The target is a thioredoxin family protein from Thermoprotei, a class of archaea; the sequence may be one domain of it. Thioredoxin family proteins share a compact fold of helices around a central sheet.

Target sequence: MELMCKPKRLIVVTASYDPLRRKVMRVVNKVASERGLEVEVREEDWVFLVRHGEKDELGGAPIPQVFVECEDGTIRHALTRIPLDERGKPDPQAAERAIASALSG

The binder is an antibody Fv, with H: marking its heavy chain and L: its light chain. Numbering runs sequentially along each chain, so it matches no standard antibody scheme.

Starting design, VH then VL: VH: QVQLVQSGGGLVKPGGSLRLSCAASGFKFSSSIMSWIRQAPGKGLEWVSDINSNGALTEYADFVKGRLTISRDNVKNSMYLHMNSLRVEDTAVYYCARILGSLDVWGQGTLVTVSA VL: EIVMTQSPGTLSLSPGETATLSCRASQMVELYWFAWYQQRRGQAPRLLIYGASDRYTDTPDRFRGSGSGTDFILTISRLEPEDFAVYYCQYDHDKGMTFGQGTKLEIK

Predicted complex (target, then binder):
């Protein structure tokens, strides 16, 4: 089942006021370029987040979130925000690995 | 041969307008984030603007104040800087660059001189 | 607002020597977004080091980046004539990019 989802693009749900937008976009575009994938940005697409997004402890879907769209239209969650390292600082390499893991299925 | 070739530029009076062009080849332009960086004569590098791969997200340095507009045409594999209301302090060499993690590919630079 | 301050402003050395160039950030920065660029006279800048310590394609191994937090170092061993240029540190932060003012490495 998972091996049948062939990735075609990465989808980023974000907003202009999102302080993480710039960093997440850098990571996403790097992975996409290395893998030959398209990148789609969905500005404030809250409906998409309700349907596909990871929810926090309060039931909200924080931004930014990254998804894999497969050729068959399947949507898989790849990343919520940027993971933090053991010092509580953003870890972009961990974000790259999370997206790469989601691409592998 | 990843390459960015720039054109446009020249001498213009204060208040004038110019359009700078940056033509890409040797990579999938439509998948890349692009940037403009400038360098005043004898000075250091200064970031101007970024544009995401499909053109939907743009960011500008504070000094731009709406006078410079970045755009791209993915059919023509080209990026542009539309410059309006130019001031003497905008005199600089303008570089286009690709962002792949960092600014990994640069154009040759285009001189813009704003002088009465 | 992050300010990147390079020192020294000018460094005068001879071929074969080792250059040590410093860049200080006004606040803690993440290594992943930190880079060094070289600009030879009359040329566009080129990427040397990304992620604070990783050499970009075709960067000679005599170029080494190090540091963390607020203090970063570019070390150039066994200086060649083509290494006499201006060097910029750069950080890509949440509001855009900031470059240091540059260090000019000139032949003594």

The site centers on a target helix running from Arg21 to Glu34. It carries many positive charges: Arg21, Arg22, Lys23, Arg26 and Lys30. Beside it lies a strand, Glu38 to Glu43, that alternates acidic residues with valines. A second patch, Lys89 to Glu96, adds Pro92, Gln93 and another acid. In the starting model, H:Asp50, H:Glu59 and L:Asp92 pair with target arginines, while H:Ile33, H:Leu57 and L:Trp33 supply nonpolar contact.

Nobody has measured binding here: every structure and every effect below comes out of a structure prediction model.

Variant 1: H:N54D

Asn54 sits in CDR-H2 and makes no lasting contact with the target. The substitution swaps its amide for a carboxylate of nearly the same size.

My guess is that H:N54D strengthens binding, as the model predicts, and it is carried forward. Asp54 now hydrogen-bonds to the backbone of target Val41. Nearby, H:Lys28 forms a salt bridge with target Glu38, and H:Ser30 hydrogen-bonds to the same residue. The new polar contacts probably account for the gain, though it is not clear why Asn54 could not make a similar bond.

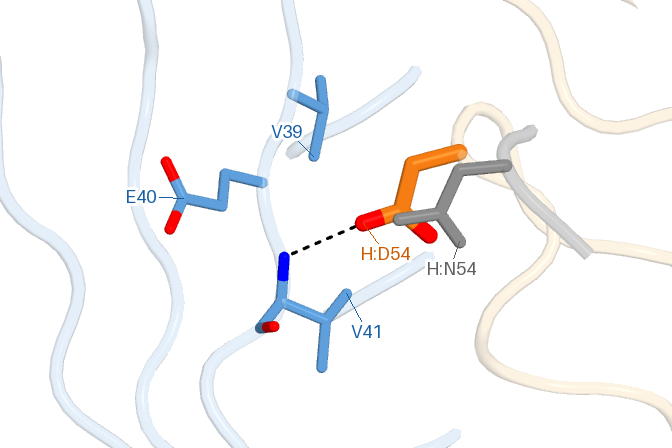
Close-up of H:N54D with target Val39, Glu40 and Val41; the old side chain is gray, the new one orange and the target's residues blue. In every panel, a dashed line is a polar contact in that particular model; the text follows the consensus of the predictions, so the two can differ.

Variant 2: H:A56S, H:L57Y and H:L100Y

Three heavy-chain substitutions arrive together. Ala56 in CDR-H2 only grazes target Val41. Leu57, one residue on, lies against Arg21, Met25 and Val41. Leu100 in CDR-H3 rests on Lys30.

As for this trio, the binder is predicted to end up binding worse, and the best design so far stays in place. Ser56 still grazes Val41. Tyr57 keeps Arg21 but loses Met25 and Val41, while Tyr100 reaches Lys30, Ser33 and Glu34 and hydrogen-bonds to Glu34. The lost nonpolar contact at position 57 may outweigh the gains at 100, but the three effects cannot be separated.

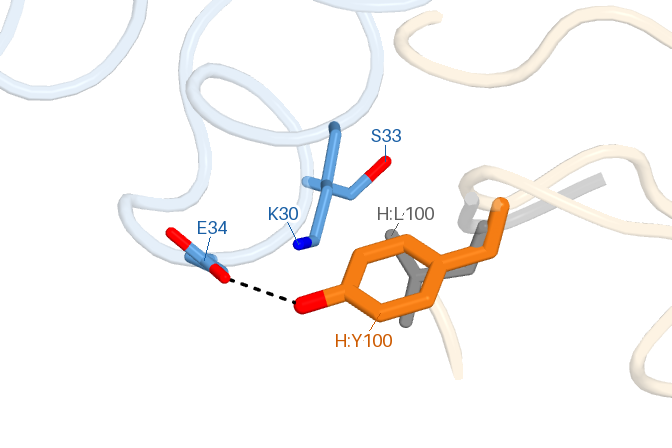
Close-up of H:L100Y with target Lys30, Ser33 and Glu34.

Variant 3: L:W33F

Trp33 of CDR-L1 lies against target Lys23, Arg26 and Pro92. Phenylalanine is smaller but still aromatic.

Introducing L:W33F is predicted to leave binding to the target intact, so it is not carried forward. Phe33 touches the same three residues. A smaller aromatic ring seems to be enough here.

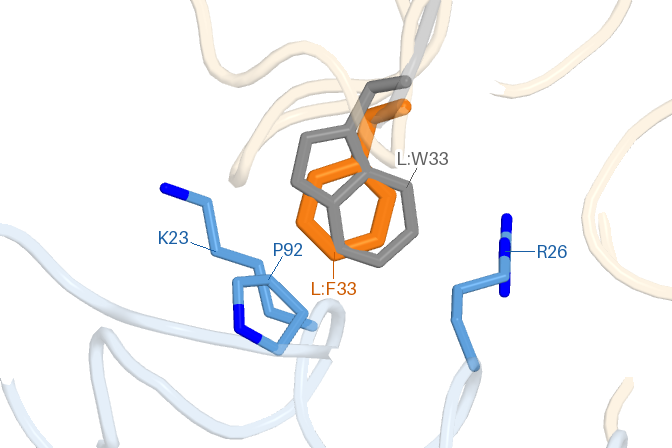
Close-up of L:W33F with target Lys23, Arg26 and Pro92.

Variant 4: H:G101D

Gly101 is in CDR-H3, and having no side chain it does little more than brush target Lys30. The substitution places a negative charge there.

H:G101D may render the binder, relative to the running best, more potent at binding the target, by the model's reckoning. It becomes the best design so far. Asp101 forms a salt bridge with Lys30, and its backbone hydrogen-bonds to Arg26. In exchange, H:Asp50 gives up its salt bridge with Arg26. The likely reason for the gain is simple charge pairing: an acid facing a lysine.

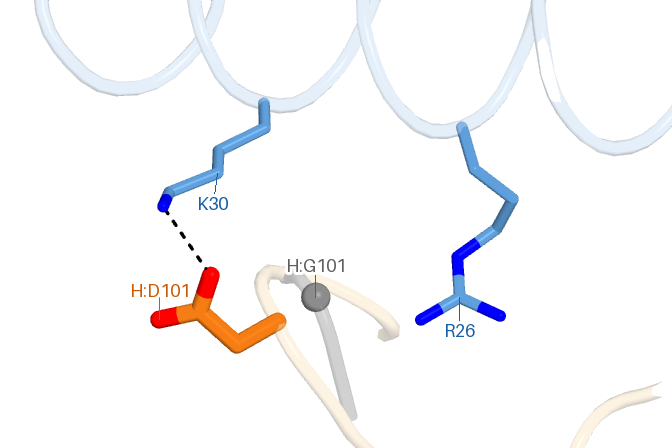
Close-up of H:G101D with target Arg26 and Lys30.

Variant 5: H:N52G

Asn52 in CDR-H2 has only light contact with target Met25 and Val41. Glycine removes its side chain altogether.

The entry for H:N52G lists its predicted effect on binding as unfavorable, and the substitution is dropped. Gly52 touches nothing steadily, and the damage spreads: the H:Asp54 bond to the Val41 backbone, the H:Glu59 salt bridge with Arg22 and the H:Ser31 backbone bond to Asn29 all disappear. Glycine is flexible, so the loop may hold its neighbors less firmly.

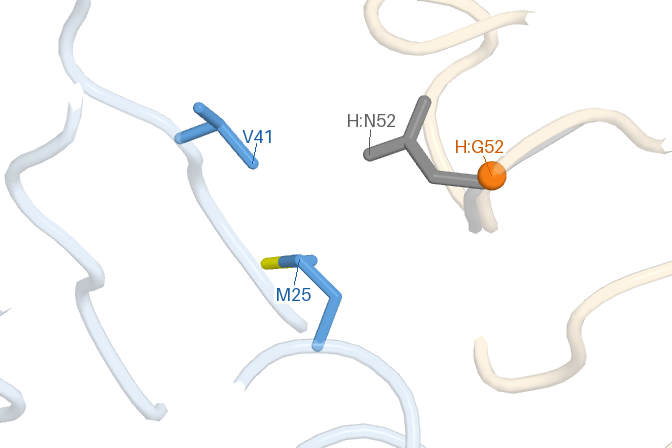
Close-up of H:N52G with target Met25 and Val41.

Variant 6: H:D101Y

This substitution returns to CDR-H3, where Asp101 pairs with target Lys30 and its backbone bonds to Arg26. Tyrosine is larger, aromatic and uncharged.

My guess is that H:D101Y weakens binding, following the model's prediction, and Asp101 stays. Tyr101 lies against Arg26, Val27, Lys30, Pro92 and Glu96 and hydrogen-bonds to Glu96. That is a broad set of contacts, yet the salt bridge with Lys30 is gone. Losing the negative charge is the probable cost.

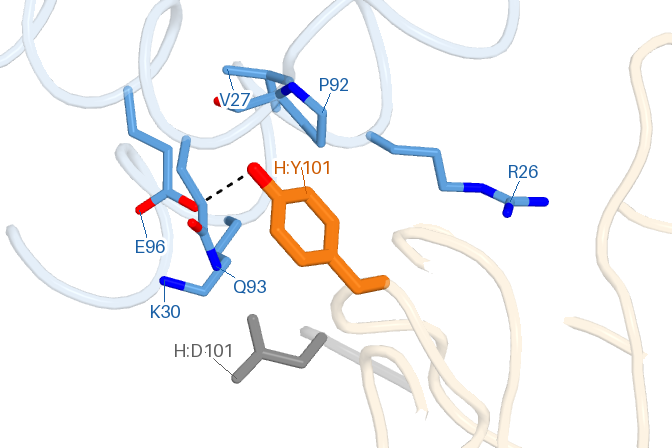
Close-up of H:D101Y with target Arg26, Val27, Lys30, Pro92, Gln93 and Glu96.

Variant 7: H:I33L

Ile33 in CDR-H1 nestles against target Met25, Arg26 and Asn29. Leucine has the same size and greasiness but branches at a different point.

As for H:I33L, the binder is predicted to end up binding worse, and Ile33 is retained. Leu33 keeps Arg26 and Asn29 but loses Met25, and the H:Ser30 hydrogen bond to Glu38 also vanishes. With size and polarity unchanged, side-chain shape is the likely difference.

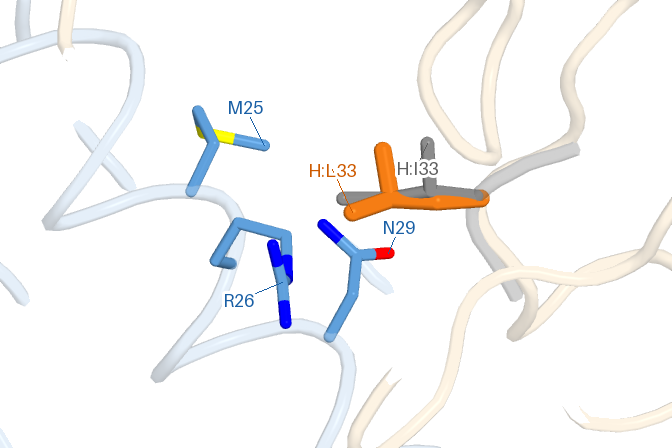
Close-up of H:I33L with target Met25, Arg26 and Asn29.

Variant 8: H:L100V

Leu100 in CDR-H3 still rests on target Lys30. Valine is nonpolar too, but shorter.

Introducing H:L100V is predicted to raise binding to the target, and the substitution is carried forward. Val100 now sits against Ser33 instead of Lys30, and L:Tyr32 gains contact with Glu96. H:Asp101 also ends up near Glu34, an unhelpful meeting of two negative charges. These contacts do not plainly explain the gain; a shorter side chain may simply fit better.

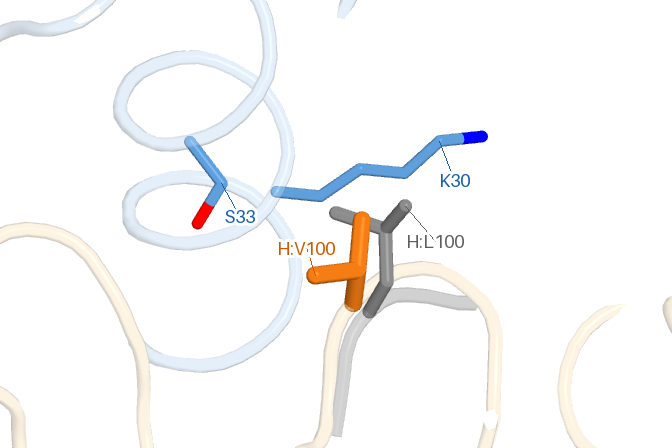
Close-up of H:L100V with target Lys30 and Ser33.

Variant 9: H:S102G

Ser102, near the end of CDR-H3, makes only slight contact with target Arg26. Glycine strips off its small polar side chain.

H:S102G may render the binder, relative to the running best, equally potent at binding the target, the model suggests; Ser102 stays. Gly102 has the same slight contact, although the H:Asp101 backbone bond to Arg26 is lost. The serine side chain probably contributes little.

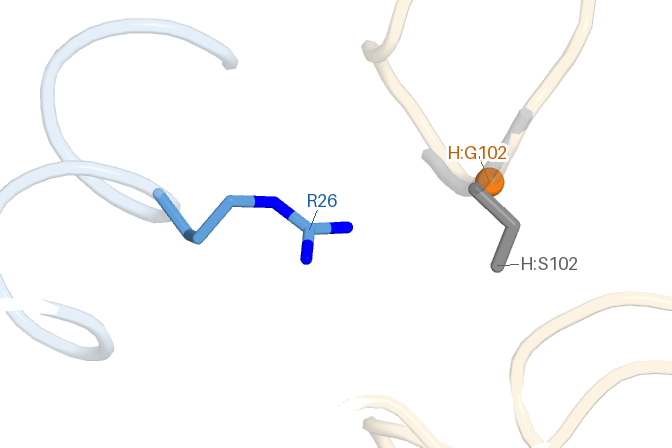
Close-up of H:S102G with target Arg26.

Variant 10: H:E59Q

Glu59 in CDR-H2 forms a salt bridge with target Arg22 and lies against it. Glutamine has nearly the same shape without the charge.

The entry for H:E59Q lists its predicted effect on binding as null, and Glu59 is kept. Gln59 hydrogen-bonds to Arg22 in place of the salt bridge. A polar partner for the arginine seems to suffice at this position.

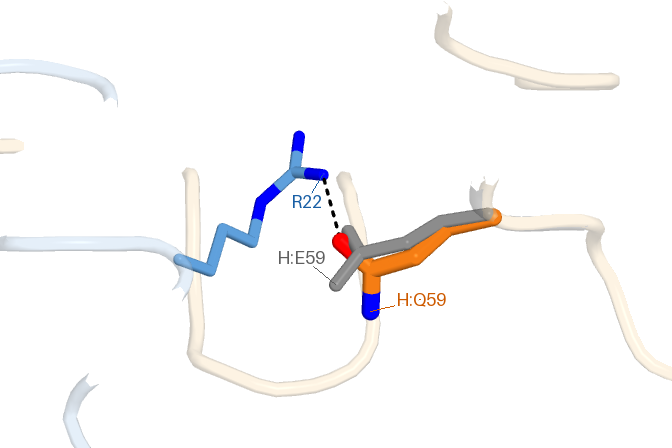
Close-up of H:E59Q with target Arg22.

Variant 11: L:M97R

Met97 in CDR-L3 just reaches target Arg22. The substitution brings in a long, positively charged side chain.

My guess is that L:M97R weakens binding severely, as predicted, and it is discarded. The model finds no placement it can trust, so Arg97's contacts cannot be read. Repulsion between two arginines is a reasonable suspicion, no more.

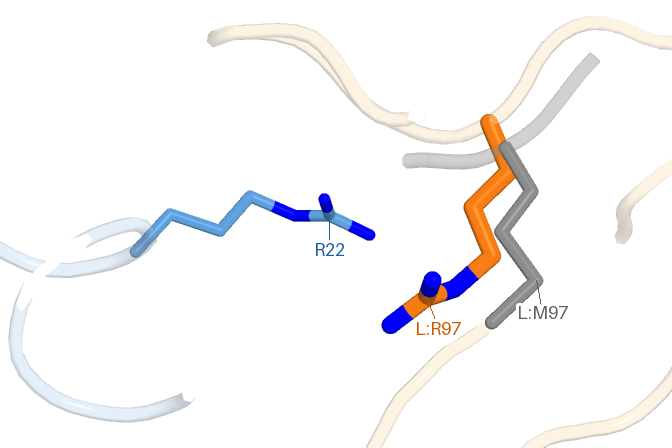
Close-up of L:M97R with target Arg22.

Variant 12: H:S31K, H:D101E and L:M97W

Three substitutions span both chains. Ser31 in CDR-H1 bonds through its backbone to target Asn29 and Ser33, and through its side chain to the backbone of Leu37. Asp101 in CDR-H3 pairs with Lys30, bonds by its backbone to Arg26 and sits near Glu34. Met97 in CDR-L3 lightly touches Arg22.

As for this combination, the binder is predicted to end up binding far worse, and none of it is carried forward. Again the model is unsure how the partners sit, and it gives no reliable contacts for Lys31, Glu101 or Trp97. Nothing here shows which substitution does the harm.

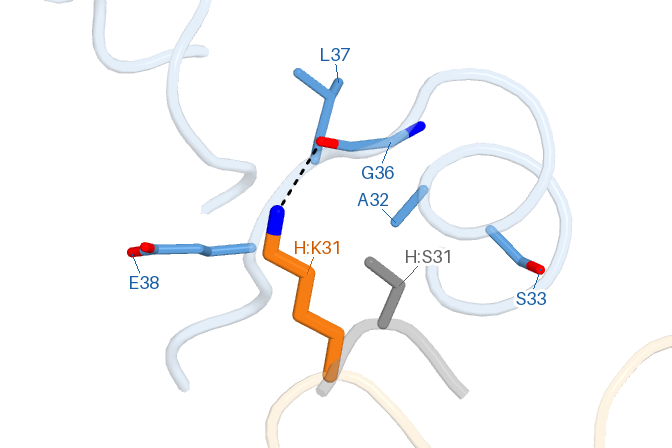
Close-up of H:S31K with target Ala32, Ser33, Gly36, Leu37 and Glu38.

Variant 13: H:D54L

Asp54 in CDR-H2, present since the first variant, hydrogen-bonds to the backbone of target Val41. Leucine is greasy and cannot form that bond through its side chain.

Introducing H:D54L is predicted to lower binding to the target by a large margin, so Asp54 stays. The model offers no dependable placement for Leu54. Loss of the polar group is the likely problem.

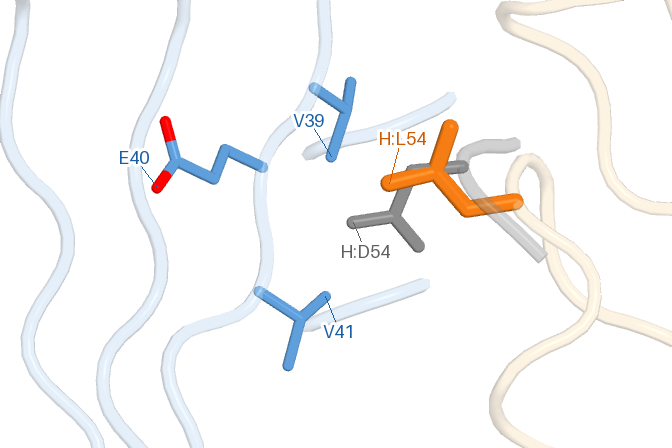
Close-up of H:D54L with target Val39, Glu40 and Val41.

Variant 14: H:S32I, H:S102G and L:K95Y

Ser32 in CDR-H1 hydrogen-bonds to target Ser33. Ser102 in CDR-H3 grazes Arg26, and Lys95 in CDR-L3 grazes Arg22.

This trio may render the binder, relative to the running best, far less potent at binding the target, according to the model, and the best design so far is unchanged. Ile32 only skims Asn29 and Ser33, while Gly102 and Tyr95 touch what their predecessors touched. H:Ser31 and H:Val100 also lose their contacts with Ser33. Since H:S102G alone is predicted to be neutral, suspicion falls on the other two; Ile32 cannot replace serine's side-chain hydrogen bond, but L:K95Y is not cleared.

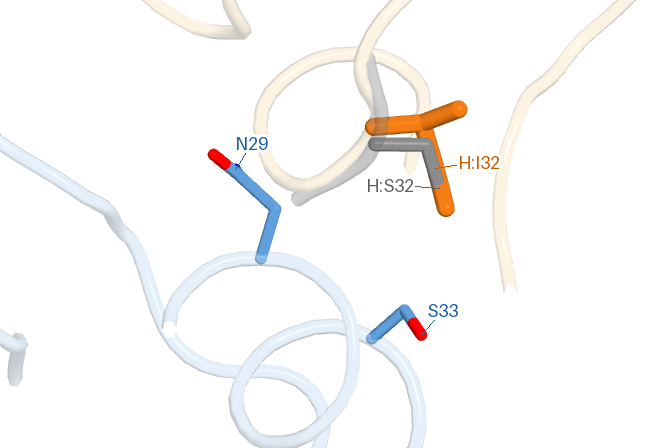
Close-up of H:S32I with target Asn29 and Ser33.

Variant 15: L:G96P

Gly96 in CDR-L3 comes just within reach of target Arg22. Proline replaces the most flexible residue with the most rigid.

The entry for L:G96P lists its predicted effect on binding as strongly unfavorable, and Gly96 remains. Pro96 has no lasting contact with the target. So slight a lost contact hardly explains so large a drop; proline's rigidity may disturb the loop.

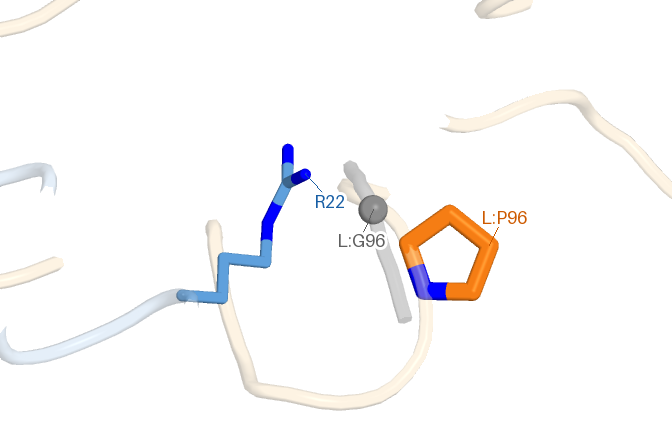
Close-up of L:G96P with target Arg22.

Variant 16: L:W33L

Position 33 of CDR-L1 comes up again. Trp33 covers target Lys23, Arg26 and Pro92; leucine is nonpolar but not aromatic.

My guess is that L:W33L weakens binding by a wide margin, in line with the prediction, and Trp33 stays. Leu33 still meets Lys23 and Arg26 but not Pro92, and L:Tyr32 loses its contact with Glu96. Phenylalanine, tried earlier, keeps Pro92 and costs nothing noticeable, so an aromatic ring is probably what this position needs.

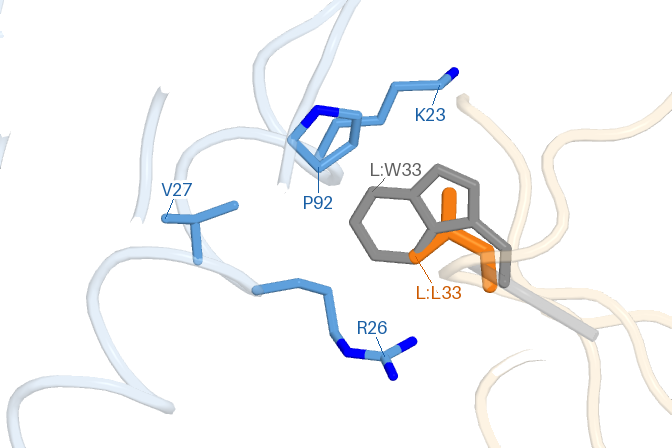
Close-up of L:W33L with target Lys23, Arg26, Val27 and Pro92.

Variant 17: H:N52S, H:S53P and L:W33F

Two CDR-H2 substitutions join one in CDR-L1. Asn52 skims target Met25 and Val41, its neighbor Ser53 hydrogen-bonds to Asn29, and Trp33 covers Lys23, Arg26 and Pro92.

As for this set, the binder is predicted to end up binding better, and all three substitutions are carried forward. Ser52 skims the same residues and Phe33 covers the same three. Pro53 trades the bond to Asn29 for contact with Val39, and H:Asp54 now also touches Val39 and Glu40. Nonpolar proline against valine is a plausible source of the gain, but the set was not taken apart.

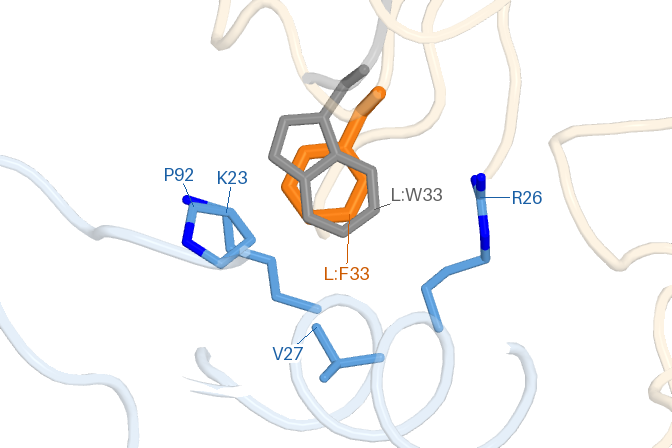
Close-up of L:W33F with target Lys23, Arg26, Val27 and Pro92.

Variant 18: L:Y32W

Tyr32 in CDR-L1 lies against target Val27, Pro92, Gln93 and Glu96, and hydrogen-bonds to Glu96. Tryptophan is larger and still aromatic.

Introducing L:Y32W is predicted to leave binding to the target intact, and Tyr32 is kept. Trp32 gives up Gln93 and Glu96, hydrogen bond included, and takes on Arg26 and Lys30 while keeping Val27 and Pro92. Broader aromatic contact probably offsets the lost bond.

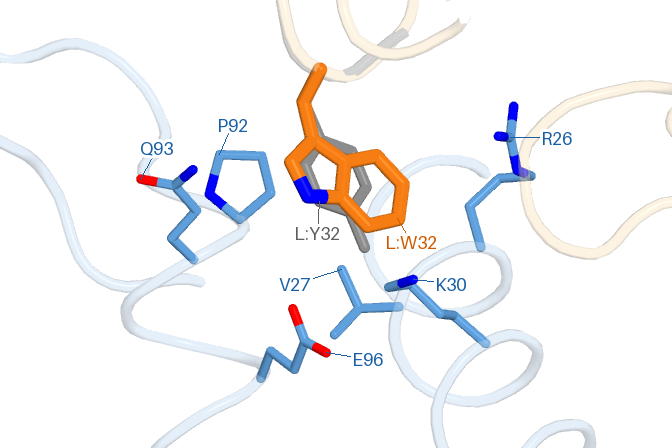
Close-up of L:Y32W with target Arg26, Val27, Lys30, Pro92, Gln93 and Glu96.

The design to keep

The best design overall is the one reached at variant 17. It combines H:N52S, H:S53P, H:N54D, H:L100V, H:G101D and L:W33F, and is predicted to bind far better than the starting Fv.

Final design, VH then VL: VH: QVQLVQSGGGLVKPGGSLRLSCAASGFKFSSSIMSWIRQAPGKGLEWVSDISPDGALTEYADFVKGRLTISRDNVKNSMYLHMNSLRVEDTAVYYCARIVDSLDVWGQGTLVTVSA VL: EIVMTQSPGTLSLSPGETATLSCRASQMVELYFFAWYQQRRGQAPRLLIYGASDRYTDTPDRFRGSGSGTDFILTISRLEPEDFAVYYCQYDHDKGMTFGQGTKLEIK

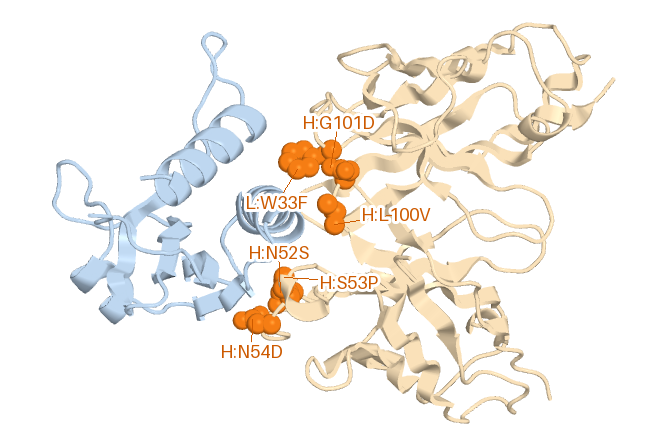
The whole final complex, with the target pale blue, the binder pale orange, and the side chains that differ from the start shown as orange spheres.

What this target wants from a binder

The predictions favor acidic side chains facing the basic helix. H:Asp101 answers Lys30, and tyrosine in its place is predicted to be worse despite more contact. H:Asp50, L:Glu30 and L:Asp92 pair with Arg22, Lys23 and Arg26 in the final model, though none of them was varied. At H:59 the charge looks optional, since glutamine does about as well.

At the strand, H:54 favors aspartate, which bonds to the Val41 backbone; leucine is predicted to be very damaging. Position H:52 seems to need some side chain, as glycine hurts and serine is tolerated within a winning set. Proline at H:53 suits Val39, though its own share of that gain is unknown.

Nonpolar positions depend on shape. H:33 favors isoleucine over leucine, and H:100 favors valine over leucine. L:33 wants an aromatic ring, either tryptophan or phenylalanine, and L:32 accepts tyrosine or tryptophan.

The predictions advise against arginine at L:97 and proline at L:96. Caution also fits H:Ser31, H:Ser32, L:Lys95 and tryptophan at L:97, where changes appeared only in combinations that fared far worse, so blame cannot be assigned. H:Ser102 looks free to change to glycine, at least on its own.